Biochemist: The target is a bacterial BrnT family toxin: MNFDWDESKNSINRDKHGVSFEDAQEAFFDPHRLIRADTLHSNTEPRFFCYGMVADRVLTVRFNLHDGSIRIFGAAWWWKGAWEYENR

The starting binder is a nanobody: QVQLVESGGGLVQAGGSLRLSCAASGITSIFDIMAWYRQDPGKQRALVARIYRSGSTYYDDSVKGRFTISRDNAKNTVHLQMNSLKPEDTAVYYCNAVSLSILKSYWGQGTQVTVSS

In silico complex, binder last:
């Protein structure tokens, strides 16, 4: 699995949500991860959520699929993601 | 090697119909999401219609009631029935398919649709 991201977005995300995209990659290696389409924000390209365990909490990771890589553009511990993960 | 091949584009008069098809090769699993996007010169691609493995669909408002997306999961094909075509529907149409099990997204080469007045 290959990951990439915009480093300026990573910096903003760390400041705003307290999680780096380096750490967010771990959600994808959770064997119980959940992937959902982001139907509201896929107008120009397919976008997705990954819900996965990182540091004993469910992290929501926003990503798209670009040139064989998982491109991360957001991550946070949103309650809706934890609910989706637990109530699947 | 996964390939998506579009067909069915061409020139048609306003009010006419076209049926686009997209066939996948090089993969044995069923795609989770298949879609048609369009691209106008100098613009980004825009979603036209999407269909999930379940059969659930989504349409851009500009094509609702005129276009119908369908898929055949056994053949890994997706179709776009385009009825009541307008000159504004002129664009290159791209097939898109996503496998969530391997986290891969694939695009076709595009097929030109031209609607003359």
């Amino acid at each position: 699995m290959n990951f990439d991201w915009d480093e300026s977005k990573n910096s903003i995300n760390r400041d705003k949500h307290g999680v780096s995209f380096e750490d967010a990659q771990e959600a994808f290696f959770d064997p119980h991860r959940l992937i959902r389409a982001d139907t509201l924000h896929s107008n120009t390209e397919p976008r997705f959520f990954c819900y996965g365990m990182v540091a004993d909490r469910v992290l929501t990771v926003r990503f798209n699929l670009h040139d064989g890589s998982i491109r991360i553009f957001g991550a946070a511990w949103w309650w809706k993601g934890a609910w989706e993960y637990e109530n699947r | 090697q996964v390939q998506l091949v579009e067909s069915g584009g061409g020139l048609v008069q306003a009010g006419g119909s076209l049926r686009l098809s997209c066939a996948a090769s090089g993969i044995t699993s069923i795609f989770d999401i298949m879609a048609w996007y369009r691209q106008d010169p100098g613009k980004q691609r825009a979603l036209v219609a999407r269909i999930y493995r379940s059969g659930s669909t989504y349409y851009d408002d500009s094509v609702k009631g005129r276009f119908t997306i369908s898929r055949d999961n056994a053949k890994n094909t997706v179709h776009l029935q385009m009825n009541s075509l307008k000159p504004e529907d002129t664009a290159v149409y791209y097939c898109n398919a996503v496998s969530l099990s391997i986290l891969k997204s694939y695009w076709g080469q595009g097929t030109q649709v031209t609607v003359s007045s």

Structural biologist: Every structure and outcome here is a model's prediction, plausible but unverified by measurement.

Biochemist: Numbering each chain sequentially, the first candidate is Ile33Glu/Leu100Phe. The binder's Ile33, in CDR1, grazes target Ala37 and Phe48, while Leu100, in CDR3, packs against target Ile35 and Phe48. Should I prioritize it?

Structural biologist: No particular reason; predicted binding is about the same, so the starting design remains the parent sequence. Both new residues keep the old contacts. Phenylalanine probably serves that hydrophobic patch much as leucine does.

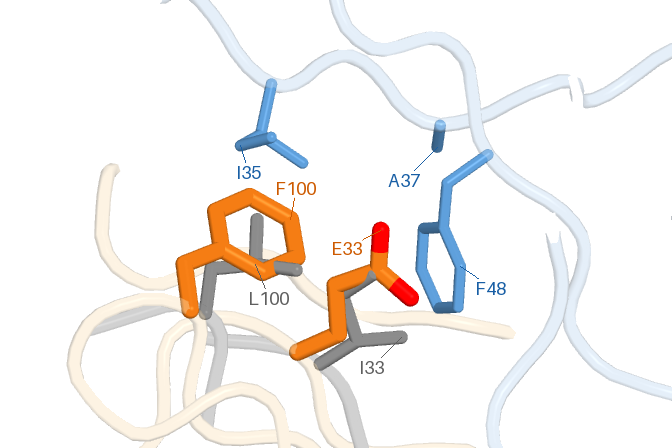
Leu100Phe and Ile33Glu beside target Ile35, Ala37 and Phe48, with old side chains gray, new ones orange and target residues blue. The close-ups each come from a single predicted structure, whose polar contacts are dashed; some don't hold up in repeat predictions, and the text doesn't count them.

Biochemist: Is Ile30Pro/Ser105Gln an upgrade? Ile30, in CDR1, has no steady target contact, and Ser105, in CDR3, rests against target Leu65.

Structural biologist: Yes, a predicted upgrade, and it becomes the parent sequence. Pro30 makes no steady contact either, but Gln105 hydrogen-bonds to Leu65's backbone, plausibly thanks to its longer reach. The binder's Ile33 now packs on target Pro46 and Phe48. In the framework, Tyr37 switches its hydrogen bond from the backbone of target Ser42 to that of Thr44, and Leu47 loses its backbone bond with target Asn43. This candidate alone cannot separate the edits.

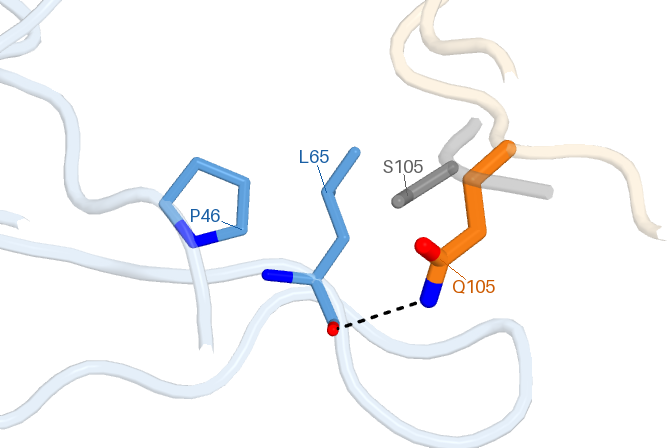
Ser105Gln beside target Pro46 and Leu65.

Biochemist: Could you tell me whether Tyr58Asn/Gln105Leu is predicted to improve affinity? Tyr58, in CDR2, has no steady contact, and Gln105 makes that bond to target Leu65.

Structural biologist: No, predicted affinity drops. Asn58 grazes target Thr39, and Leu105 packs on target Pro46 and Leu65. Leucine's side chain cannot hydrogen-bond, which may explain the drop, though Asn58 could contribute.

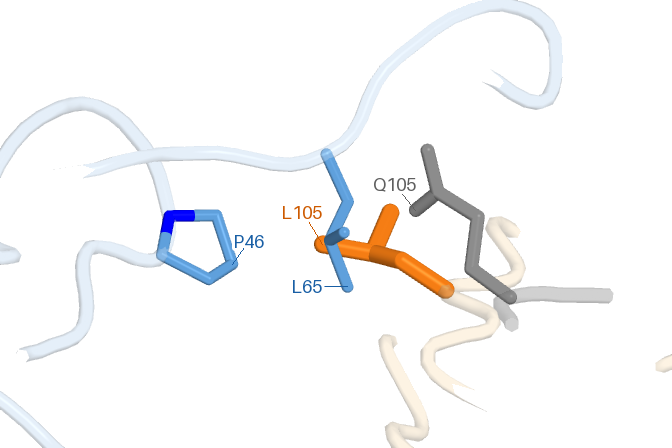
Gln105Leu beside target Pro46 and Leu65.

Biochemist: Arg50, in CDR2, hydrogen-bonds to the backbone of target Asn43 and Thr44 and packs on Pro46. What would you anticipate from Arg50Gln?

Structural biologist: A decline in predicted binding. The pose shifts, and Gln50 bonds to target Thr39 instead. Arginine's long arm and hydrogen-donating tip seem to hold this target loop in a way glutamine cannot.

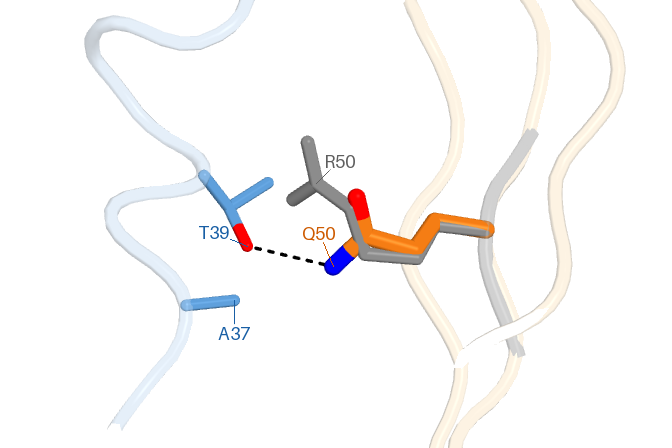
Arg50Gln near target Ala37 and Thr39, with the old binder laid onto the new pose.

Biochemist: Should I prioritize Arg50Asp, replacing that same loop-binding arginine?

Structural biologist: No, deprioritize it; predicted binding falls steeply. The pose shifts, and Asp50 only brushes target Thr39. Aspartate is short and cannot donate hydrogen bonds to backbone carbonyls, and its charge may be unwelcome near target Glu45.

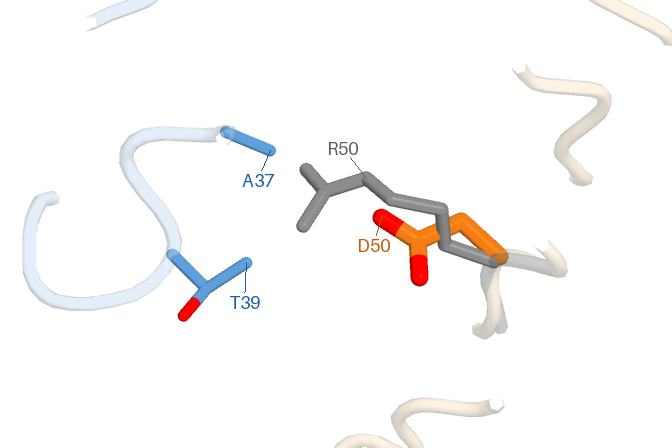
Arg50Asp near target Ala37 and Thr39, with the old binder laid onto the new pose.

Biochemist: Is Tyr52Phe/Val98Lys an upgrade? Tyr52, in CDR2, packs on target Ala37 and Thr39, and Val98, in CDR3, lightly touches target Phe48 and Leu65.

Structural biologist: No, a large predicted downgrade, with no reliable binding pose. Putting a charge beside those hydrophobic residues is a plausible cause, but losing the tyrosine hydroxyl could matter too.

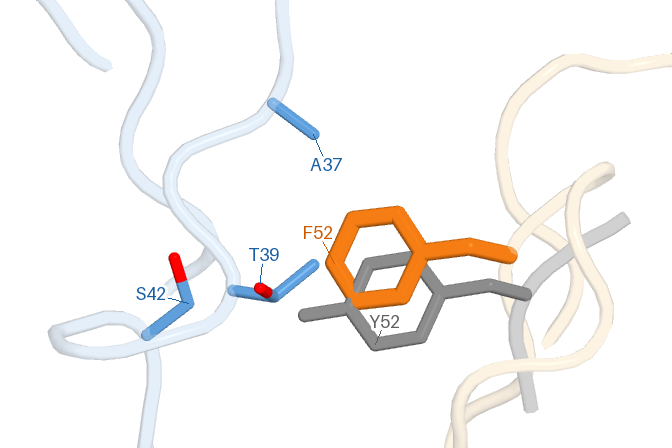
Tyr52Phe near target Ala37, Thr39 and Ser42.

Biochemist: Is Tyr52Asn/Gln105Pro expected to improve affinity? It replaces the ring against target Ala37 and Thr39, and the glutamine bonded to target Leu65.

Structural biologist: No, predicted affinity drops sharply, and the model finds no convincing placement. Asparagine lacks the ring's packing surface, while proline cannot make glutamine's bond and may distort CDR3. Either could be responsible.

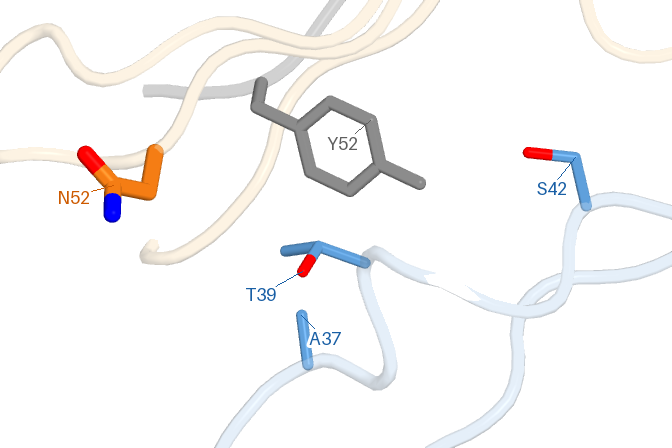
Tyr52Asn near target Ala37, Thr39 and Ser42.

Biochemist: What would you anticipate from Ile33Leu/Tyr52Phe? In the parent sequence, Ile33 packs on target Pro46 and Phe48, and Tyr52 on target Ala37 and Thr39.

Structural biologist: A steep predicted decline. Leu33 keeps only Phe48, Phe52 keeps only Ala37, and the binder's Arg50 loses its bond to target Asn43. Both edits are chemically conservative, which suggests that exact shape matters here.

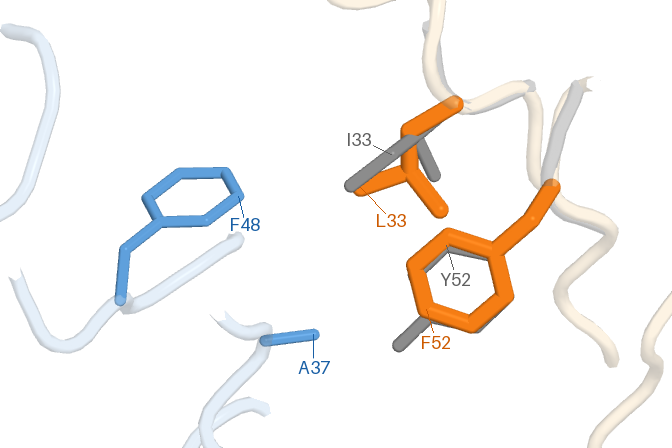
Tyr52Phe and Ile33Leu near target Ala37 and Phe48, with the old binder laid onto the new pose.

Biochemist: Should I prioritize Ile33Leu/Arg53Ser? Ile33 sits against target Pro46 and Phe48, while Arg53, in CDR2, has no steady contact.

Structural biologist: No, deprioritize it; predicted binding falls a long way. Leu33 merely skims target Ala37 and Phe48, Ser53 makes no steady contact, and Arg50 again loses its bond to target Asn43. Leu33 is the shared suspect, though it is never tested alone. Glu33 was tolerated in the starting design, perhaps because position 33 was hardly engaged there.

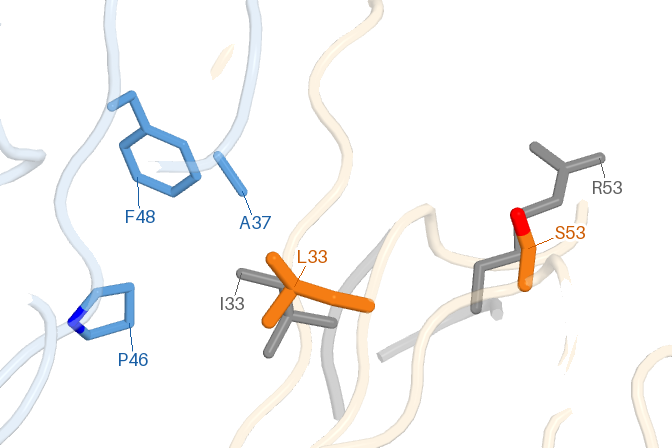
Ile33Leu and Arg53Ser, with target Ala37, Pro46 and Phe48.

Biochemist: Is Val98Arg/Leu103Ser/Lys104Phe an upgrade? All lie in CDR3. Val98 grazes target Phe48 and Leu65, Leu103 packs on target Phe28, Ile35 and Phe63, and Lys104 brushes target Leu65.

Structural biologist: No, a large predicted downgrade, without a trustworthy pose. Adding a charge at 98 and a small polar residue at 103 probably mismatches the target's hydrophobic surface, although no single edit can be blamed.

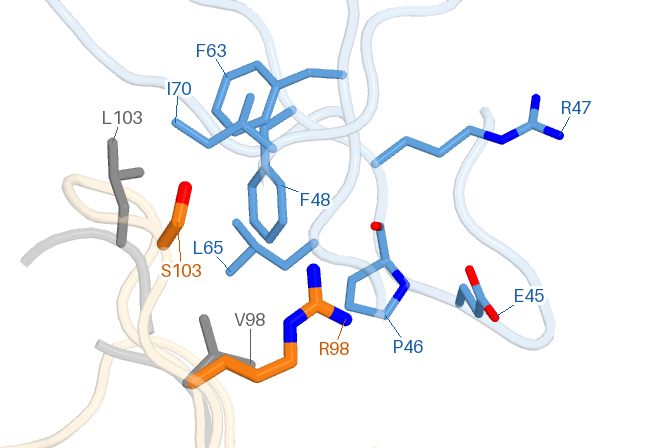
Leu103Ser and Val98Arg near target Pro46, Phe48, Phe63 and Leu65, with the variant laid onto the parent sequence's pose.

Biochemist: Can you tell me whether Arg50Gly/Tyr52Phe/Leu103Lys is predicted to improve affinity? Arg50 holds the target's Asn43 to Pro46 loop, Tyr52 meets target Ala37 and Thr39, and Leu103 lies against target Phe28, Ile35 and Phe63.

Structural biologist: No, predicted affinity drops greatly, and no dependable pose emerges. Glycine removes the side chain holding the loop and lysine brings charge to a nonpolar patch, so several losses probably combine.

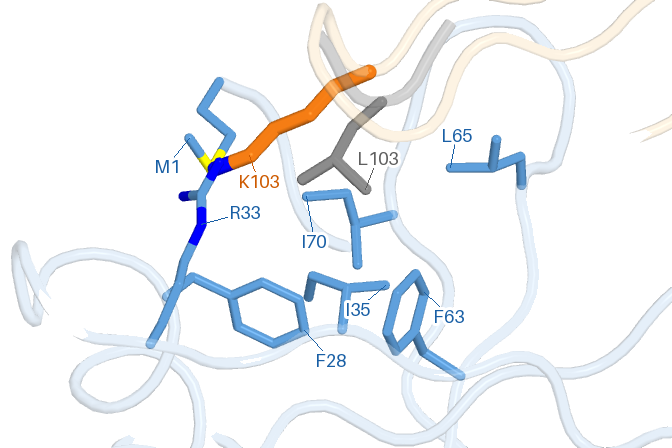
Leu103Lys near target Phe28, Ile35 and Phe63, with the variant laid onto the parent sequence's pose.

Biochemist: What would you anticipate from Arg50Lys/Leu100Tyr/Ser101Gly? Arg50 bonds to target Asn43 and Thr44, Leu100 packs on target Ile35 and Phe48, and Ser101, in CDR3, grazes target Arg33.

Structural biologist: A large predicted decline, with the binder's placement unresolved. Lysine keeps the charge but lacks arginine's broad hydrogen-bonding tip. Tyrosine's hydroxyl or glycine's flexibility could also be costly.

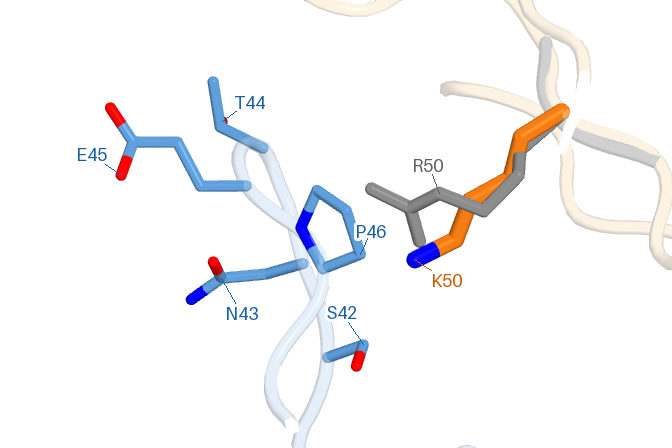
Arg50Lys beside target Asn43, Thr44, Glu45 and Pro46, with the variant laid onto the parent sequence's pose.

Biochemist: Should I prioritize Arg50Phe/Leu100Met/Lys104Met? Arg50 and Leu100 have those same contacts, and Lys104 just reaches target Leu65.

Structural biologist: No, deprioritize it; predicted binding falls. In a shifted pose, Phe50 packs on target Glu45 and Pro46, Met100 spreads over target Ile35, Phe48, Phe63 and Leu65, and Met104 has no steady contact. The binder's Leu103 leaves target Ile35 and Phe63 for Met1. The new packing apparently cannot make up for this and arginine's missing bonds.

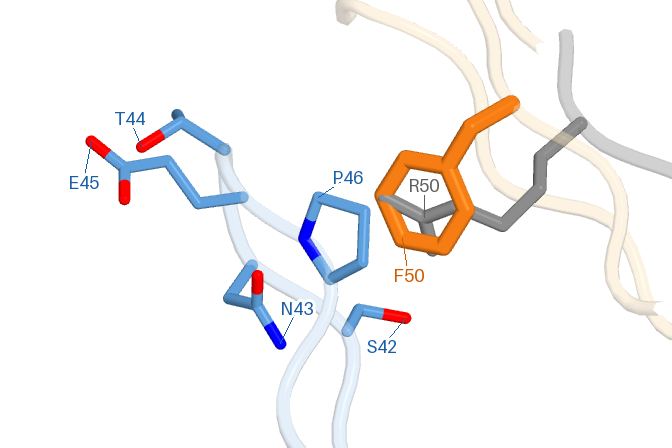
Arg50Phe beside target Asn43, Thr44, Glu45 and Pro46.

Biochemist: Is Gln105Ser an upgrade? It restores the starting residue in place of the glutamine bonded to target Leu65.

Structural biologist: No, a predicted downgrade. Ser105 touches Leu65 without the hydrogen bond, and the binder's Tyr37 and Leu47 return to their earlier bonds with target Ser42 and Asn43. Since Pro30 stays, this isolates a benefit from Gln105, which seems to influence how the whole binder sits.

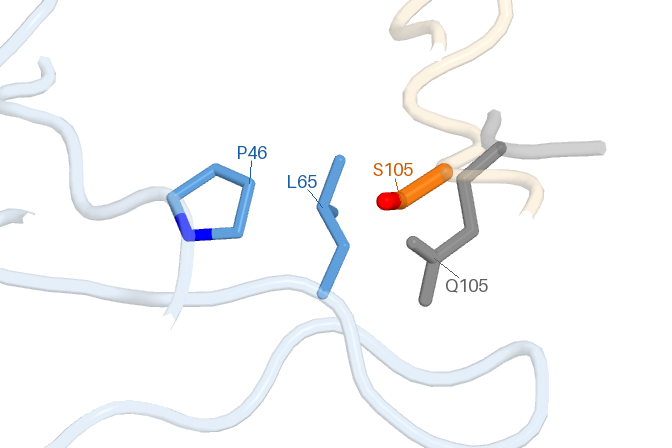
Gln105Ser beside target Pro46 and Leu65.

Biochemist: Is Val98Ile expected to improve affinity? Val98 makes only glancing contact with target Phe48 and Leu65.

Structural biologist: Yes, predicted affinity improves, and this becomes the parent sequence. Ile98 packs on target Pro46 and Phe48. Its extra carbon probably fills a nonpolar gap, without the charge that lysine or arginine brought.

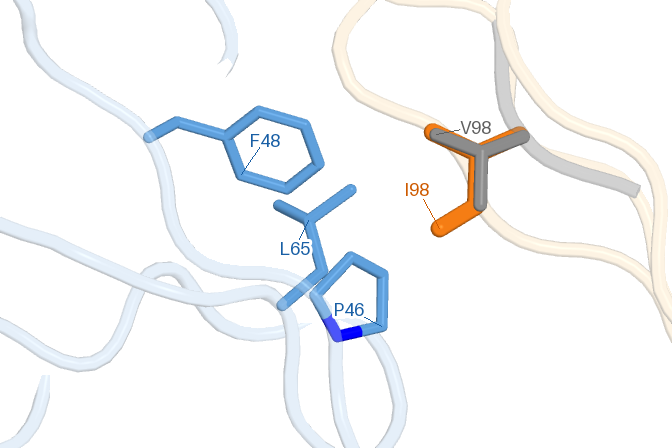
Val98Ile beside target Pro46, Phe48 and Leu65.

Biochemist: What would you anticipate from Ser56Val/Thr57Ile/Ile102Leu? The first two are in CDR2 and the third in CDR3, and none steadily touches the target.

Structural biologist: A predicted improvement, so all three enter the parent sequence. Val56 grazes target Thr39, the others still lack steady contacts, and the binder's Leu103 loses its packing on target Phe28. The contacts don't explain this gain.

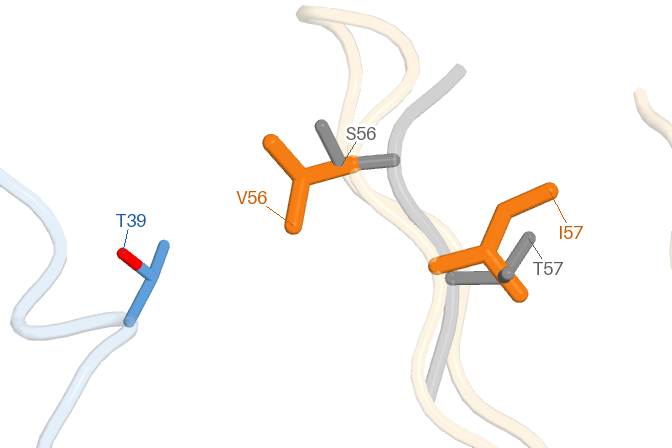
Ser56Val and Thr57Ile, with target Thr39.

Biochemist: Should I prioritize Ser54Asp/Ser101Arg? Ser54, in CDR2, has no steady contact, and Ser101 brushes target Arg33.

Structural biologist: No particular reason; predicted binding is essentially unchanged, and the parent sequence stays. Asp54 makes no steady contact and Arg101 only brushes Arg33, so both charges probably remain in solvent.

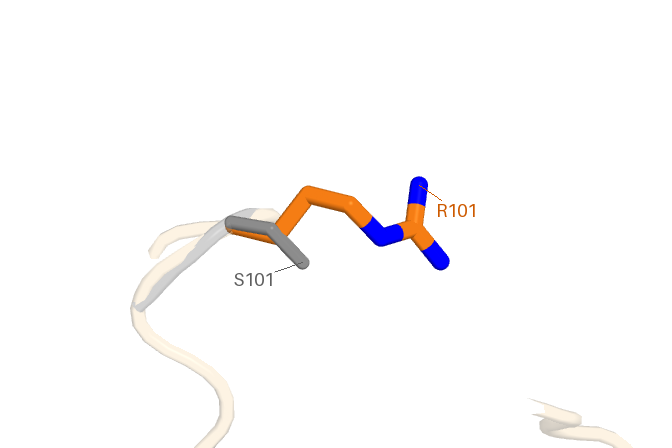
Ser101Arg, with no target residue close enough to be drawn.

Biochemist: Which design comes out best overall?

Structural biologist: The one carrying Ile30Pro/Ser56Val/Thr57Ile/Val98Ile/Ile102Leu/Ser105Gln. It is predicted to bind far better than the start, with moderate confidence in its modelled interface.

Its sequence is: QVQLVESGGGLVQAGGSLRLSCAASGITSPFDIMAWYRQDPGKQRALVARIYRSGVIYYDDSVKGRFTISRDNAKNTVHLQMNSLKPEDTAVYYCNAISLSLLKQYWGQGTQVTVSS

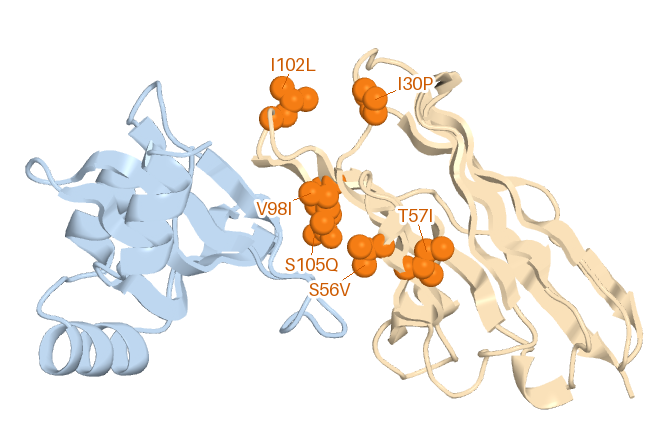
The whole final complex, with the target pale blue, the binder pale orange and side chains that differ from the start as orange spheres.

Biochemist: What does this target want from a binder?

Structural biologist: The predictions favor hydrogen bonds to its backbone around a closely fitted hydrophobic patch. On the binder, Arg50 bonds to target Asn43 and Thr44, Tyr37 to target Thr44 with Leu47 packed alongside, and Gln105 to target Leu65. Isoleucines at 33 and 98 cover target Pro46 and Phe48, Leu100 and Leu103 cover target Ile35, Phe48 and Phe63, and Tyr52 lies against target Ala37 and Thr39.

They favor keeping arginine at 50 and glutamine at 105, with nonpolar side chains at 98, 100 and 103. On the weaker evidence of combined edits, they argue against charge at 98, polar residues at 103, leucine at 33 and replacing Tyr52, while positions 54 and 101 appear more forgiving.